# Mutating a nanobody against a Reelin domain-containing protein

The target was a Reelin domain-containing protein from Stentor coeruleus, possibly a single domain of it: MLAYLVFLLYQANSSATIENRINLAIGSNCGSSATYQVTSFIVSPWPISPGEVGEIIMTGTFHDTVHVDEIFILTTYNSESTSVNTIEVQQTFNAGTTKEFQFRNQFSNKQGSYLSKVELVTSTPISCWQFAYTLDD

The starting binder was a nanobody (VHH), numbered here sequentially rather than by an antibody scheme: EVQLQASGGGLVQAGGSLRLSCAASRSILKYFDMGWYRQAPGKQRELVASITTWGDTNYPDSVKGRFAISRDNAENTVYLQMNSLKPEDTAVYYCNTSREGGESFWGQGTQVTVSS

Predicted starting complex, target first:
Amino acid sequence: MLAYLVFLLYQANSSATIENRINLAIGSNCGSSATYQVTSFIVSPWPISPGEVGEIIMTGTFHDTVHVDEIFILTTYNSESTSVNTIEVQQTFNAGTTKEFQFRNQFSNKQGSYLSKVELVTSTPISCWQFAYTLDD
Amino acid sequence: EVQLQASGGGLVQAGGSLRLSCAASRSILKYFDMGWYRQAPGKQRELVASITTWGDTNYPDSVKGRFAISRDNAENTVYLQMNSLKPEDTAVYYCNTSREGGESFWGQGTQVTVSS
Repeated sequence: MLAYLVFLLYQANSSATIENRINLAIGSNCGSSATYQVTSFIVSPWPISPGEVGEIIMTGTFHDTVHVDEIFILTTYNSESTSVNTIEVQQTFNAGTTKEFQFRNQFSNKQGSYLSKVELVTSTPISCWQFAYTLDD
Repeated sequence: EVQLQASGGGLVQAGGSLRLSCAASRSILKYFDMGWYRQAPGKQRELVASITTWGDTNYPDSVKGRFAISRDNAENTVYLQMNSLKPEDTAVYYCNTSREGGESFWGQGTQVTVSS
């Protein structure tokens, strides 16, 4: 009985860990580099409404020491056009650092289908996280 | 939101020259491959010059030797020098940023008209 209860608690903890990682991540990896490995990505409120200002909270771990210049937010509308917004970072992060980036994003008031990519950029992207959404009235 | 602004178009006689400019509202151009495209009425938009972040250039045969693309990352501007212009070069010219993955970011166009 006791060993069975310990086994169930172990499975529950493992399941909760997996579910927490899934529930805390909106979207998916789009990068070939793991220099900044995203472990959590949240957009609030979610789902987002047309014209809303949303808060993006991206957490991850640096695997190399790197100077990050900017965050790029690249948003593609209806697979047709891409817009770019930038957020200045200009900060060096040491390998092994876990860093949370929190910033606001003005979402379009135009109805349609969207794909947004959030990148940390030096001379090239060192991280890419993408999320898709539809803006409806 | 970053904006691309193309300028330098106008009316020019055949054999003449124009220089187009494309400026971004923020210092981002060093992160993108750049291209110039043109579109004549009733035709599909076509590439006329490209330059990579490393400075490698490419041109279709229709303009090779007559057009030259360059970038000035310090001025956040890309240029298209157009020489020996022909009436068939008449089009609206657009600048574009691009990357692997298919992201494509366009500027407003500038009209180039070449009279015979």

The site lay mostly on the target's strands, where hydrophobic Phe72, Leu74, Val84 and Val121 mingled with acidic Asp69, Glu70 and Glu119. The binder's N-terminus and CDR3 met the strand from Thr82 to Thr86, while CDR1 covered Phe72 and reached the loop at Ser123.

All structures and effects below came from comparing computed models, not from measurement. Each variant was made from the running best, and every mutation is in the binder.

## Arg99 to Ser

Arg99, in CDR3, formed a salt bridge with the target's Glu119. The binder bearing Arg99 to Ser was predicted to stick far less well than the starting design. It had no reliable docked position, probably because serine lacks both the charge and the reach to pair with Glu119.

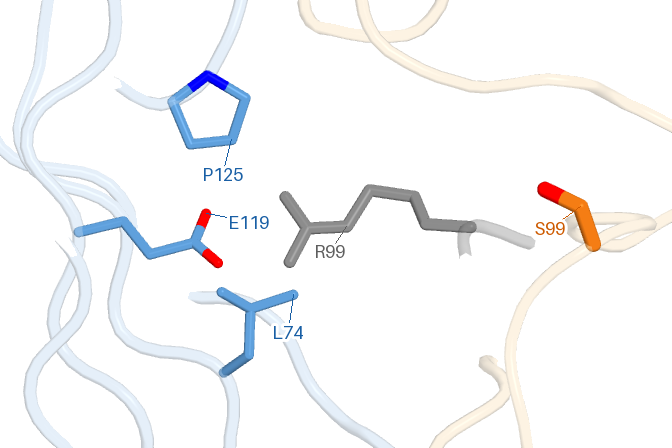
Arg99 to Ser, overlaid on the earlier pose near target Leu74, Glu119 and Pro125, with the old side chain gray, the new one orange and target residues blue. The close-ups each come from a single predicted structure, whose polar contacts are dashed; the description keeps to bonds found in a majority of the models.

## Tyr31 to Phe

Tyr31, in CDR1, hydrogen-bonded to the target's Asp69 and lay against Phe72, Val121 and Ser123. Were the binder to take on Phe here, the expected result would be little change in binding. The ring kept all three packing partners without the hydrogen bond, and Arg99 gained contact with target Leu74. The hydroxyl seemed dispensable, but Tyr31 stayed.

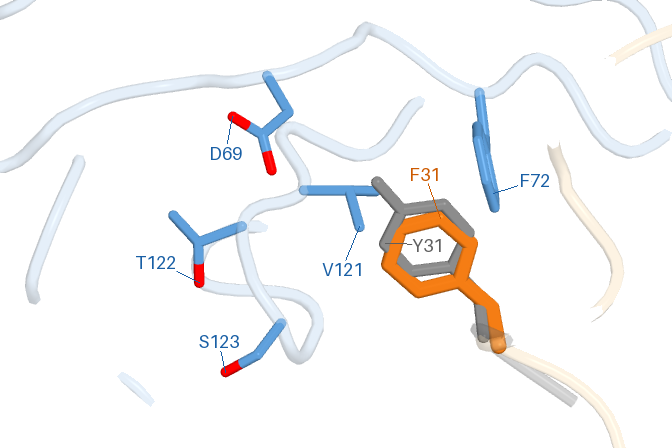
Tyr31 to Phe beside target Asp69, Phe72, Val121 and Ser123.

## Asp56 to Ser

Asp56, in CDR2, had no stable contact with the target. Carrying Ser instead, the binder was predicted to bind better, and it became the running best. Serine made no stable contact either, so the interface did not explain the gain.

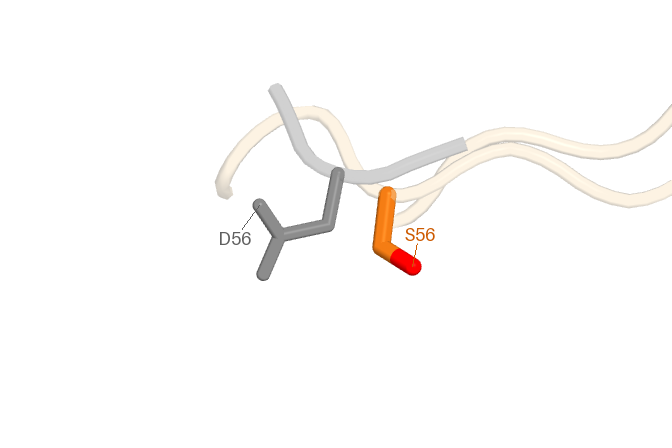
Asp56 to Ser, with no target residue near enough to draw.

## Ser104 to Ile and Phe105 to Leu

In CDR3, Ser104 hydrogen-bonded through the backbone to the target's Thr82, and Phe105 rested on Val84. In the variant with Ile104 and Leu105, the modelled interaction was strengthened, and both were kept. Ile104 preserved the hydrogen bonds, while Leu105 only grazed Thr82 and Val84. Isoleucine's preference for extended backbone may have suited pairing with a strand, though neither mutation could be credited alone.

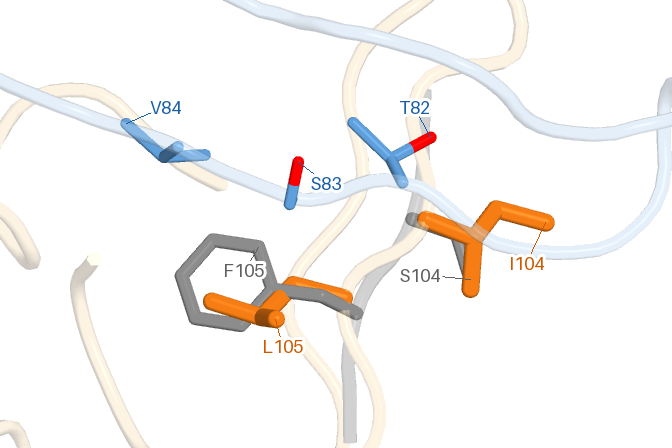
Ser104 to Ile and Phe105 to Leu along target Thr82, Ser83 and Val84.

## Tyr31 to Arg and Gly101 to Ser

Tyr31 retained its packing and now hydrogen-bonded to the backbone of the target's Thr122; Gly101, in CDR3, brushed Lys117. Arg31 with Ser101 gave, by prediction, a worse binder than the running best.

Arg31 formed salt bridges with Asp69 and Glu70 and kept its other partners except Ser123, while Ser101 still brushed Lys117. However, the binder's Arg26 lost its hydrogen bond to target Thr86, and Arg99 left Leu74. The new charge pairs apparently did not offset these losses or the missing ring, although Ser101 may have shared the cost.

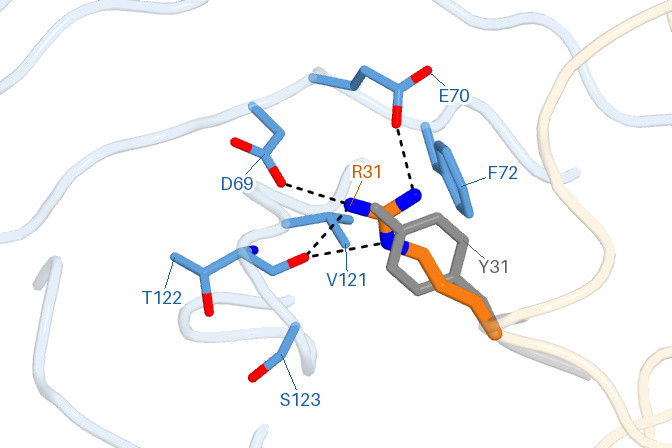
Tyr31 to Arg among target Asp69, Glu70, Phe72 and Val121.

## Arg26 to Lys and Arg99 to Ile

Arg26, in CDR1, hydrogen-bonded to the target's Thr86, and Arg99 touched Leu74 while pairing with Glu119. The binder bearing Lys26 and Ile99 was predicted to stick far less well than the running best. No convincing complex emerged. Loss of the charge at 99 was a plausible cause, as with serine, but Lys26 could have contributed.

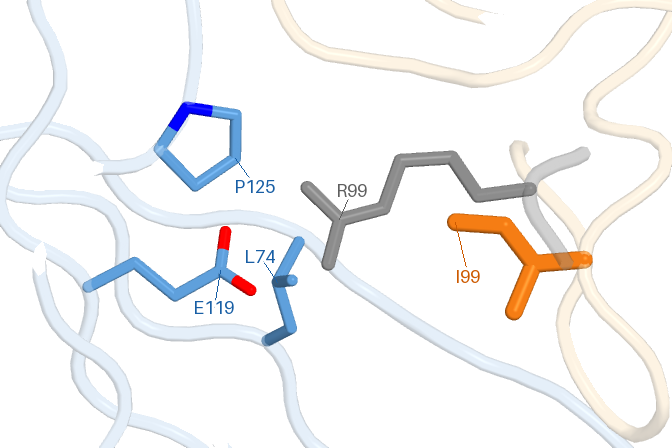
Arg99 to Ile near target Leu74, Glu119 and Pro125.

## Tyr31 to Glu and Gly101 to Pro

Tyr31 covered the target's Phe72, Val121 and Ser123, and Gly101 lightly touched Lys117. Were the binder to adopt Glu31 and Pro101, a large loss of binding would be expected. Its placement became uncertain. Glutamate would bring negative charge toward Asp69 and Glu70, and proline would restrict CDR3; either might have been responsible.

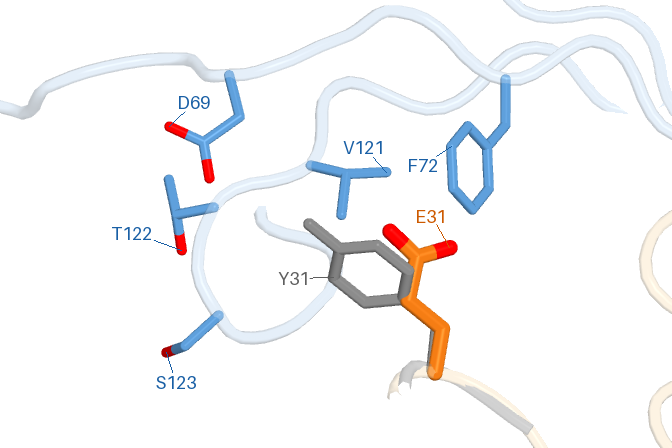
Tyr31 to Glu, overlaid on the earlier pose near target Asp69, Phe72 and Val121.

## Arg26 to Leu

Arg26 offered a hydrogen bond to the target's Thr86. Carrying Leu there, the binder was computed to bind far worse than the running best, with no dependable pose. Leucine's side chain cannot hydrogen-bond, though a drop this large might also have reflected a role for arginine in shaping CDR1.

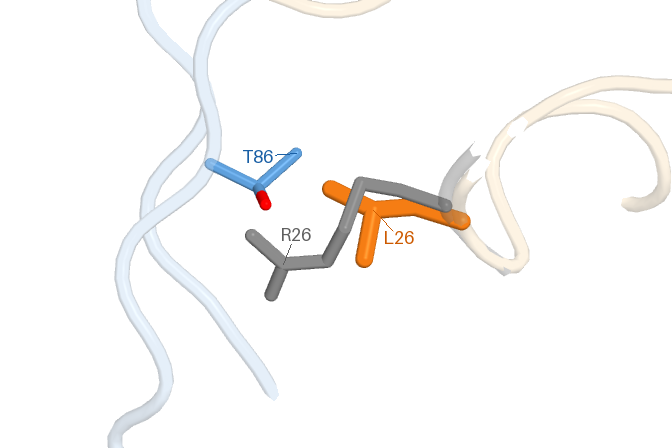
Arg26 to Leu, overlaid on the earlier pose beside target Thr86.

## Ile104 to Pro

Ile104 paired through its backbone with the target's Thr82. In the Ile104 to Pro variant, the predicted interaction was greatly weakened, and the binder found no settled position. Proline lacks an amide hydrogen and constrains the chain, so it probably disrupted that pairing.

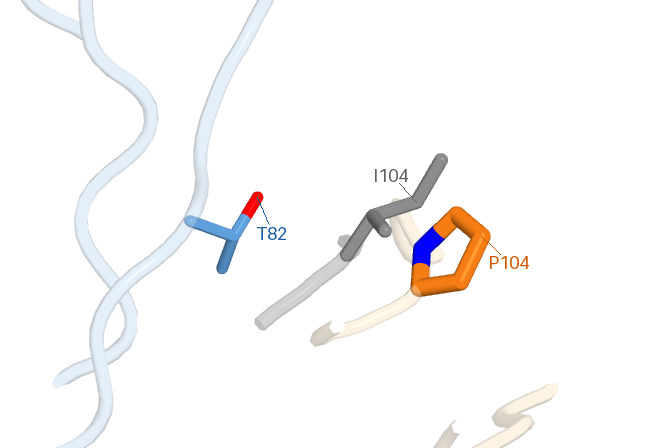
Ile104 to Pro beside target Thr82.

## Ile104 to Glu

Glutamate, unlike proline, could in principle retain Ile104's backbone bonds to the target's Thr82. The prediction for Ile104 to Glu was a far worse binder, without a trustworthy pose. An available backbone was evidently not enough. Since serine had been tolerated here, added negative charge next to the binder's own Glu103 was a likelier cause than polarity alone.

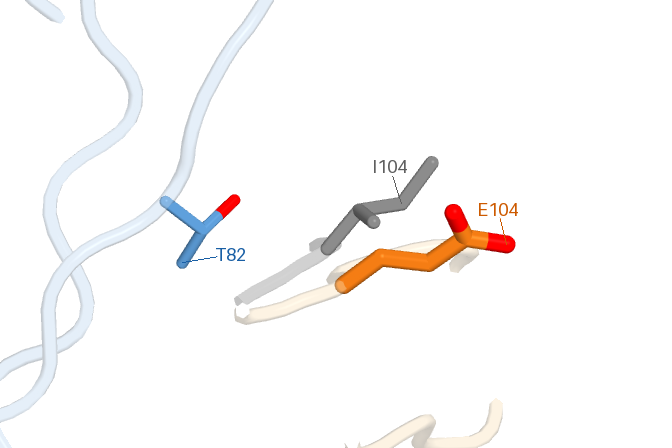
Ile104 to Glu beside target Thr82.

## Ile28 to Lys and Tyr31 to Thr

Ile28 and Tyr31, both in CDR1, leaned on the target's Phe72. The binder bearing Lys28 and Thr31 was predicted to stick much more poorly than the running best, and could not be placed reliably. Exchanging two of that ring's partners for a charged and a small residue probably spoiled the hydrophobic packing, in shares that could not be separated.

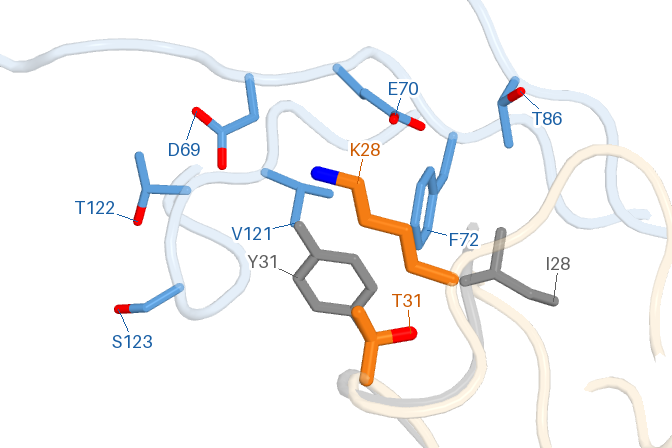
Ile28 to Lys and Tyr31 to Thr, overlaid on the earlier pose near target Asp69, Glu70, Phe72 and Val121.

## Arg99 to Ile and Leu105 to Met

Arg99 met the target's Leu74 and Glu119, whereas Leu105 only skimmed Thr82 and Val84. Were the binder to take on Ile99 and Met105, the modelled result would be a severe loss of binding. No credible complex formed. The missing salt bridge was again the likely cause, although Met105 was not examined alone.

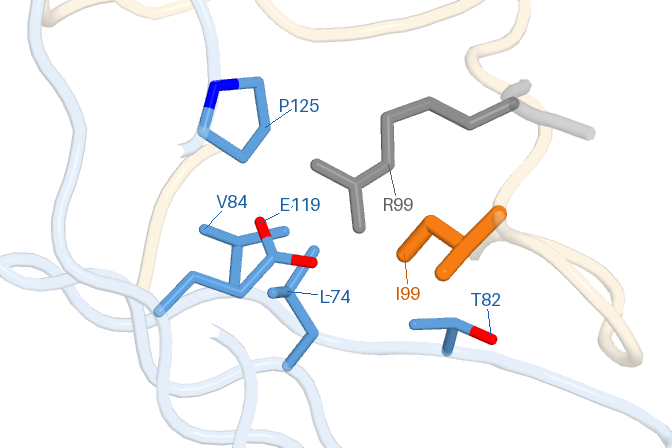
Arg99 to Ile with target Leu74, Thr82, Val84, Glu119 and Pro125.

## Arg99 to Lys

Arg99 paired with the target's Glu119 and lay on Leu74; lysine offered the same charge. Carrying Lys99, the binder was predicted to bind worse than the running best. Both contacts survived, and the binder's Phe32 gained one with target Val84. Charge thus seemed sufficient to hold the pose, while arginine's longer reach and broad guanidinium group may have fitted better.

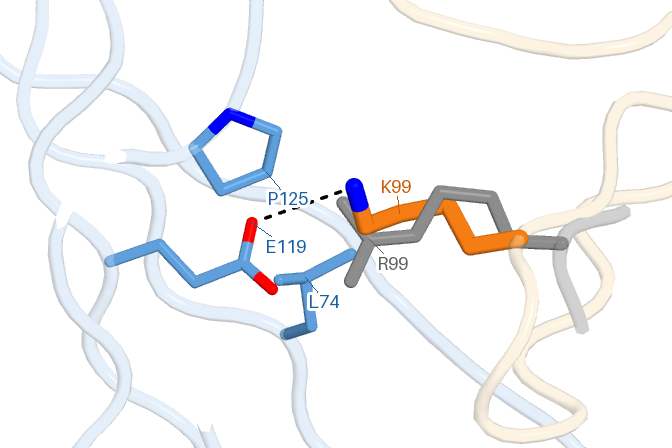
Arg99 to Lys near target Leu74, Glu119 and Pro125.

## Ile104 to Asp and Leu105 to Phe

Ile104 held the backbone of the target's Thr82, and Leu105 made glancing contact with Thr82 and Val84. In the variant with Asp104 and Phe105, the computed interaction was sharply weakened, leaving the pose unresolved. Phe105 had been accommodated in the starting design, so suspicion fell mainly on the acid at 104.

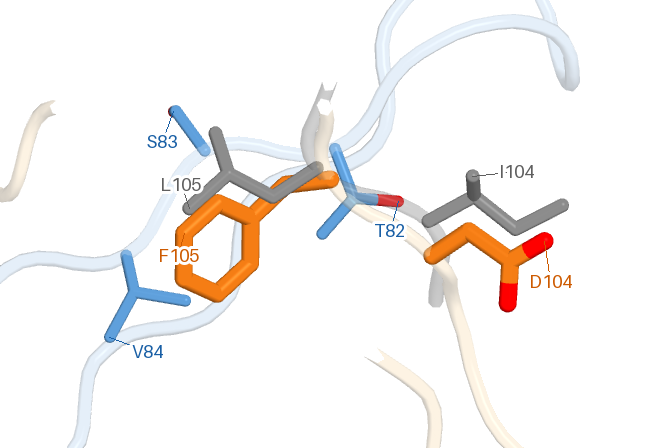
Ile104 to Asp and Leu105 to Phe along target Thr82, Ser83 and Val84.

## Glu103 to Ser

Glu103, in CDR3, lay against the target's Leu74, Thr82 and Lys117, and formed a salt bridge with Lys117. Glu103 to Ser yielded a better binder in the prediction and became the running best.

Ser103 made no lasting contact, but Ile104 now reached target Leu74, and Leu105 settled on Ser83 and Val84. Ile104 lost its backbone-to-backbone bond with Thr82, Tyr31 its bond to Thr122, and Arg99 its contact with Leu74. The smaller residue may have let its hydrophobic neighbours pack more closely. It also removed a charge that, in the starting design, had sat near the target's like-charged Glu119.

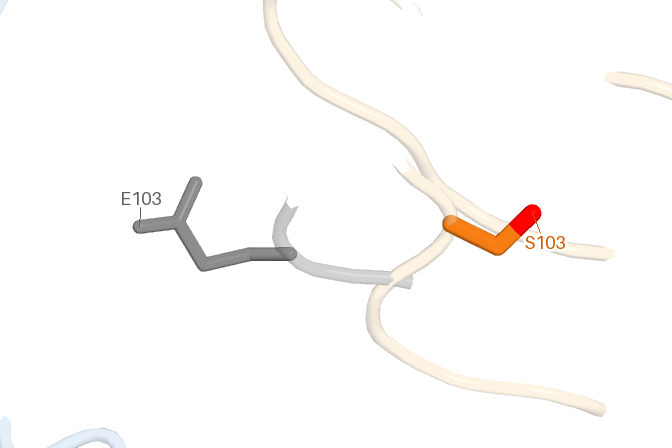
Glu103 to Ser, with the earlier binder overlaid on the new pose and no target residue near enough to draw.

## Ser27 to Phe and Ile104 to Thr

Ser27, in CDR1, grazed the target's Glu70, and Ile104 now packed against Leu74 and Thr82. The binder bearing Phe27 and Thr104 was predicted to stick far less well than the running best, with no clear binding position. Threonine may have weakened the newly acquired packing, or the bulky Phe27 may have disturbed CDR1.

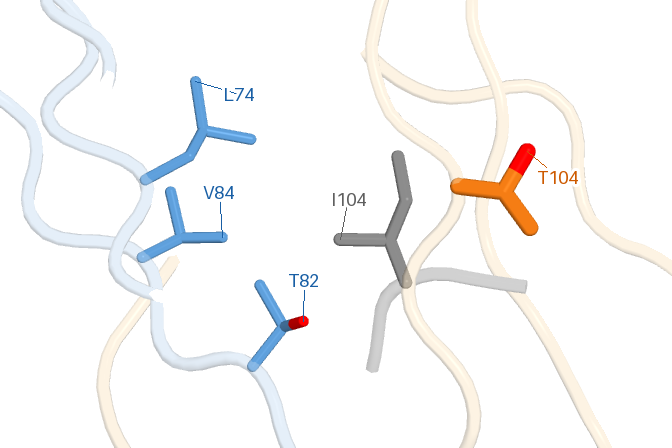
Ile104 to Thr near target Leu74, Thr82 and Val84.

## Ser27 to Gly and Leu29 to Ile

Ser27 scarcely reached the target's Glu70, and Leu29, also in CDR1, had no steady partner. Were the binder to adopt Gly27 and Ile29, an improvement in binding would be expected. Both were carried forward. Neither made a stable contact, so any benefit was presumably indirect, perhaps through loop shape.

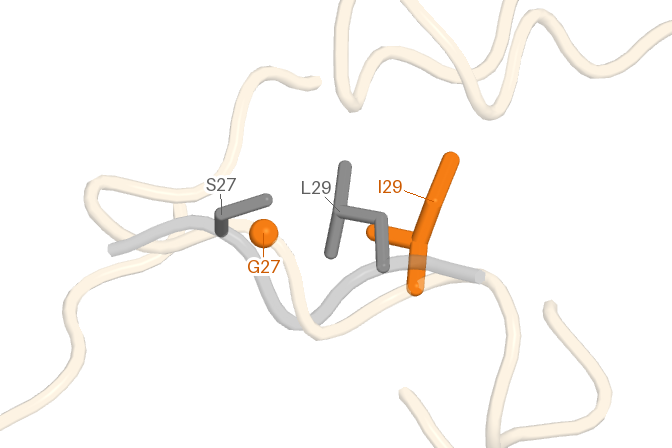
Ser27 to Gly and Leu29 to Ile, with no target residue near enough to draw.

## Ile28 to Asn

Ile28 rested on the target's Phe72. Carrying Asn there, the binder was predicted to bind far worse than the running best, and its pose was no longer well defined. Asparagine is of similar size but polar, which suggested that Phe72 needed a hydrophobic partner.

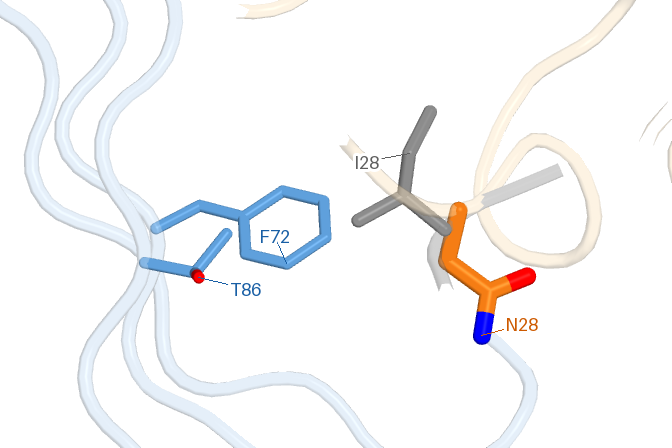
Ile28 to Asn near target Phe72 and Thr86.

## The resulting design

The best design overall combined Ser27 to Gly, Leu29 to Ile, Asp56 to Ser, Glu103 to Ser, Ser104 to Ile and Phe105 to Leu. It was predicted to bind far better than the start, although confidence in its interface was only moderate.

Its sequence was: EVQLQASGGGLVQAGGSLRLSCAASRGIIKYFDMGWYRQAPGKQRELVASITTWGSTNYPDSVKGRFAISRDNAENTVYLQMNSLKPEDTAVYYCNTSREGGSILWGQGTQVTVSS

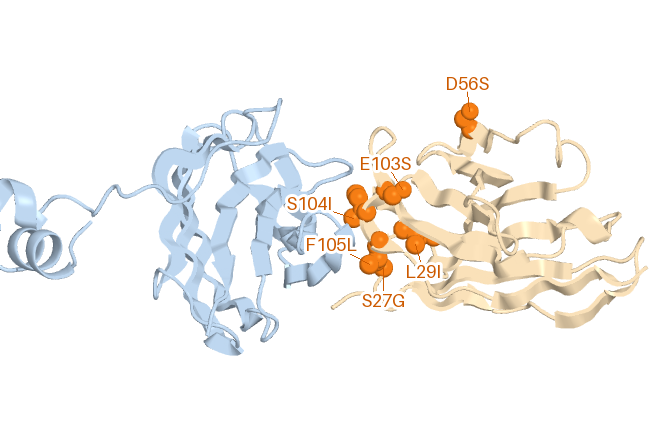
The whole final complex, with the target pale blue, the binder pale orange and side chains that differ from the start as orange spheres.

## What the target wanted from a binder

The predictions favored arginine at binder position 99, paired with the target's Glu119 and finally also touching Pro125. Lysine was a weaker substitute, and every variant with a neutral residue there lost its pose. Around the target's Phe72 they favored hydrophobic Ile28 and an aromatic ring at 31, either Tyr or Phe. Phe32 shared that patch, and the binder's Glu1 and Val2 held target Ser83 to Asn85, but these three were never varied.

In CDR3, the models preferred a small, neutral Ser103, followed by Ile104 against target Leu74 and Thr82, and Leu105 against Val84. They argued against proline or an acid at 104, a polar residue at 28, and leucine in place of Arg26, even though that arginine had no steady contact in the final complex. Added salt bridges did not guarantee better predicted binding, and some gains came from CDR1 and CDR2 positions with little or no target contact.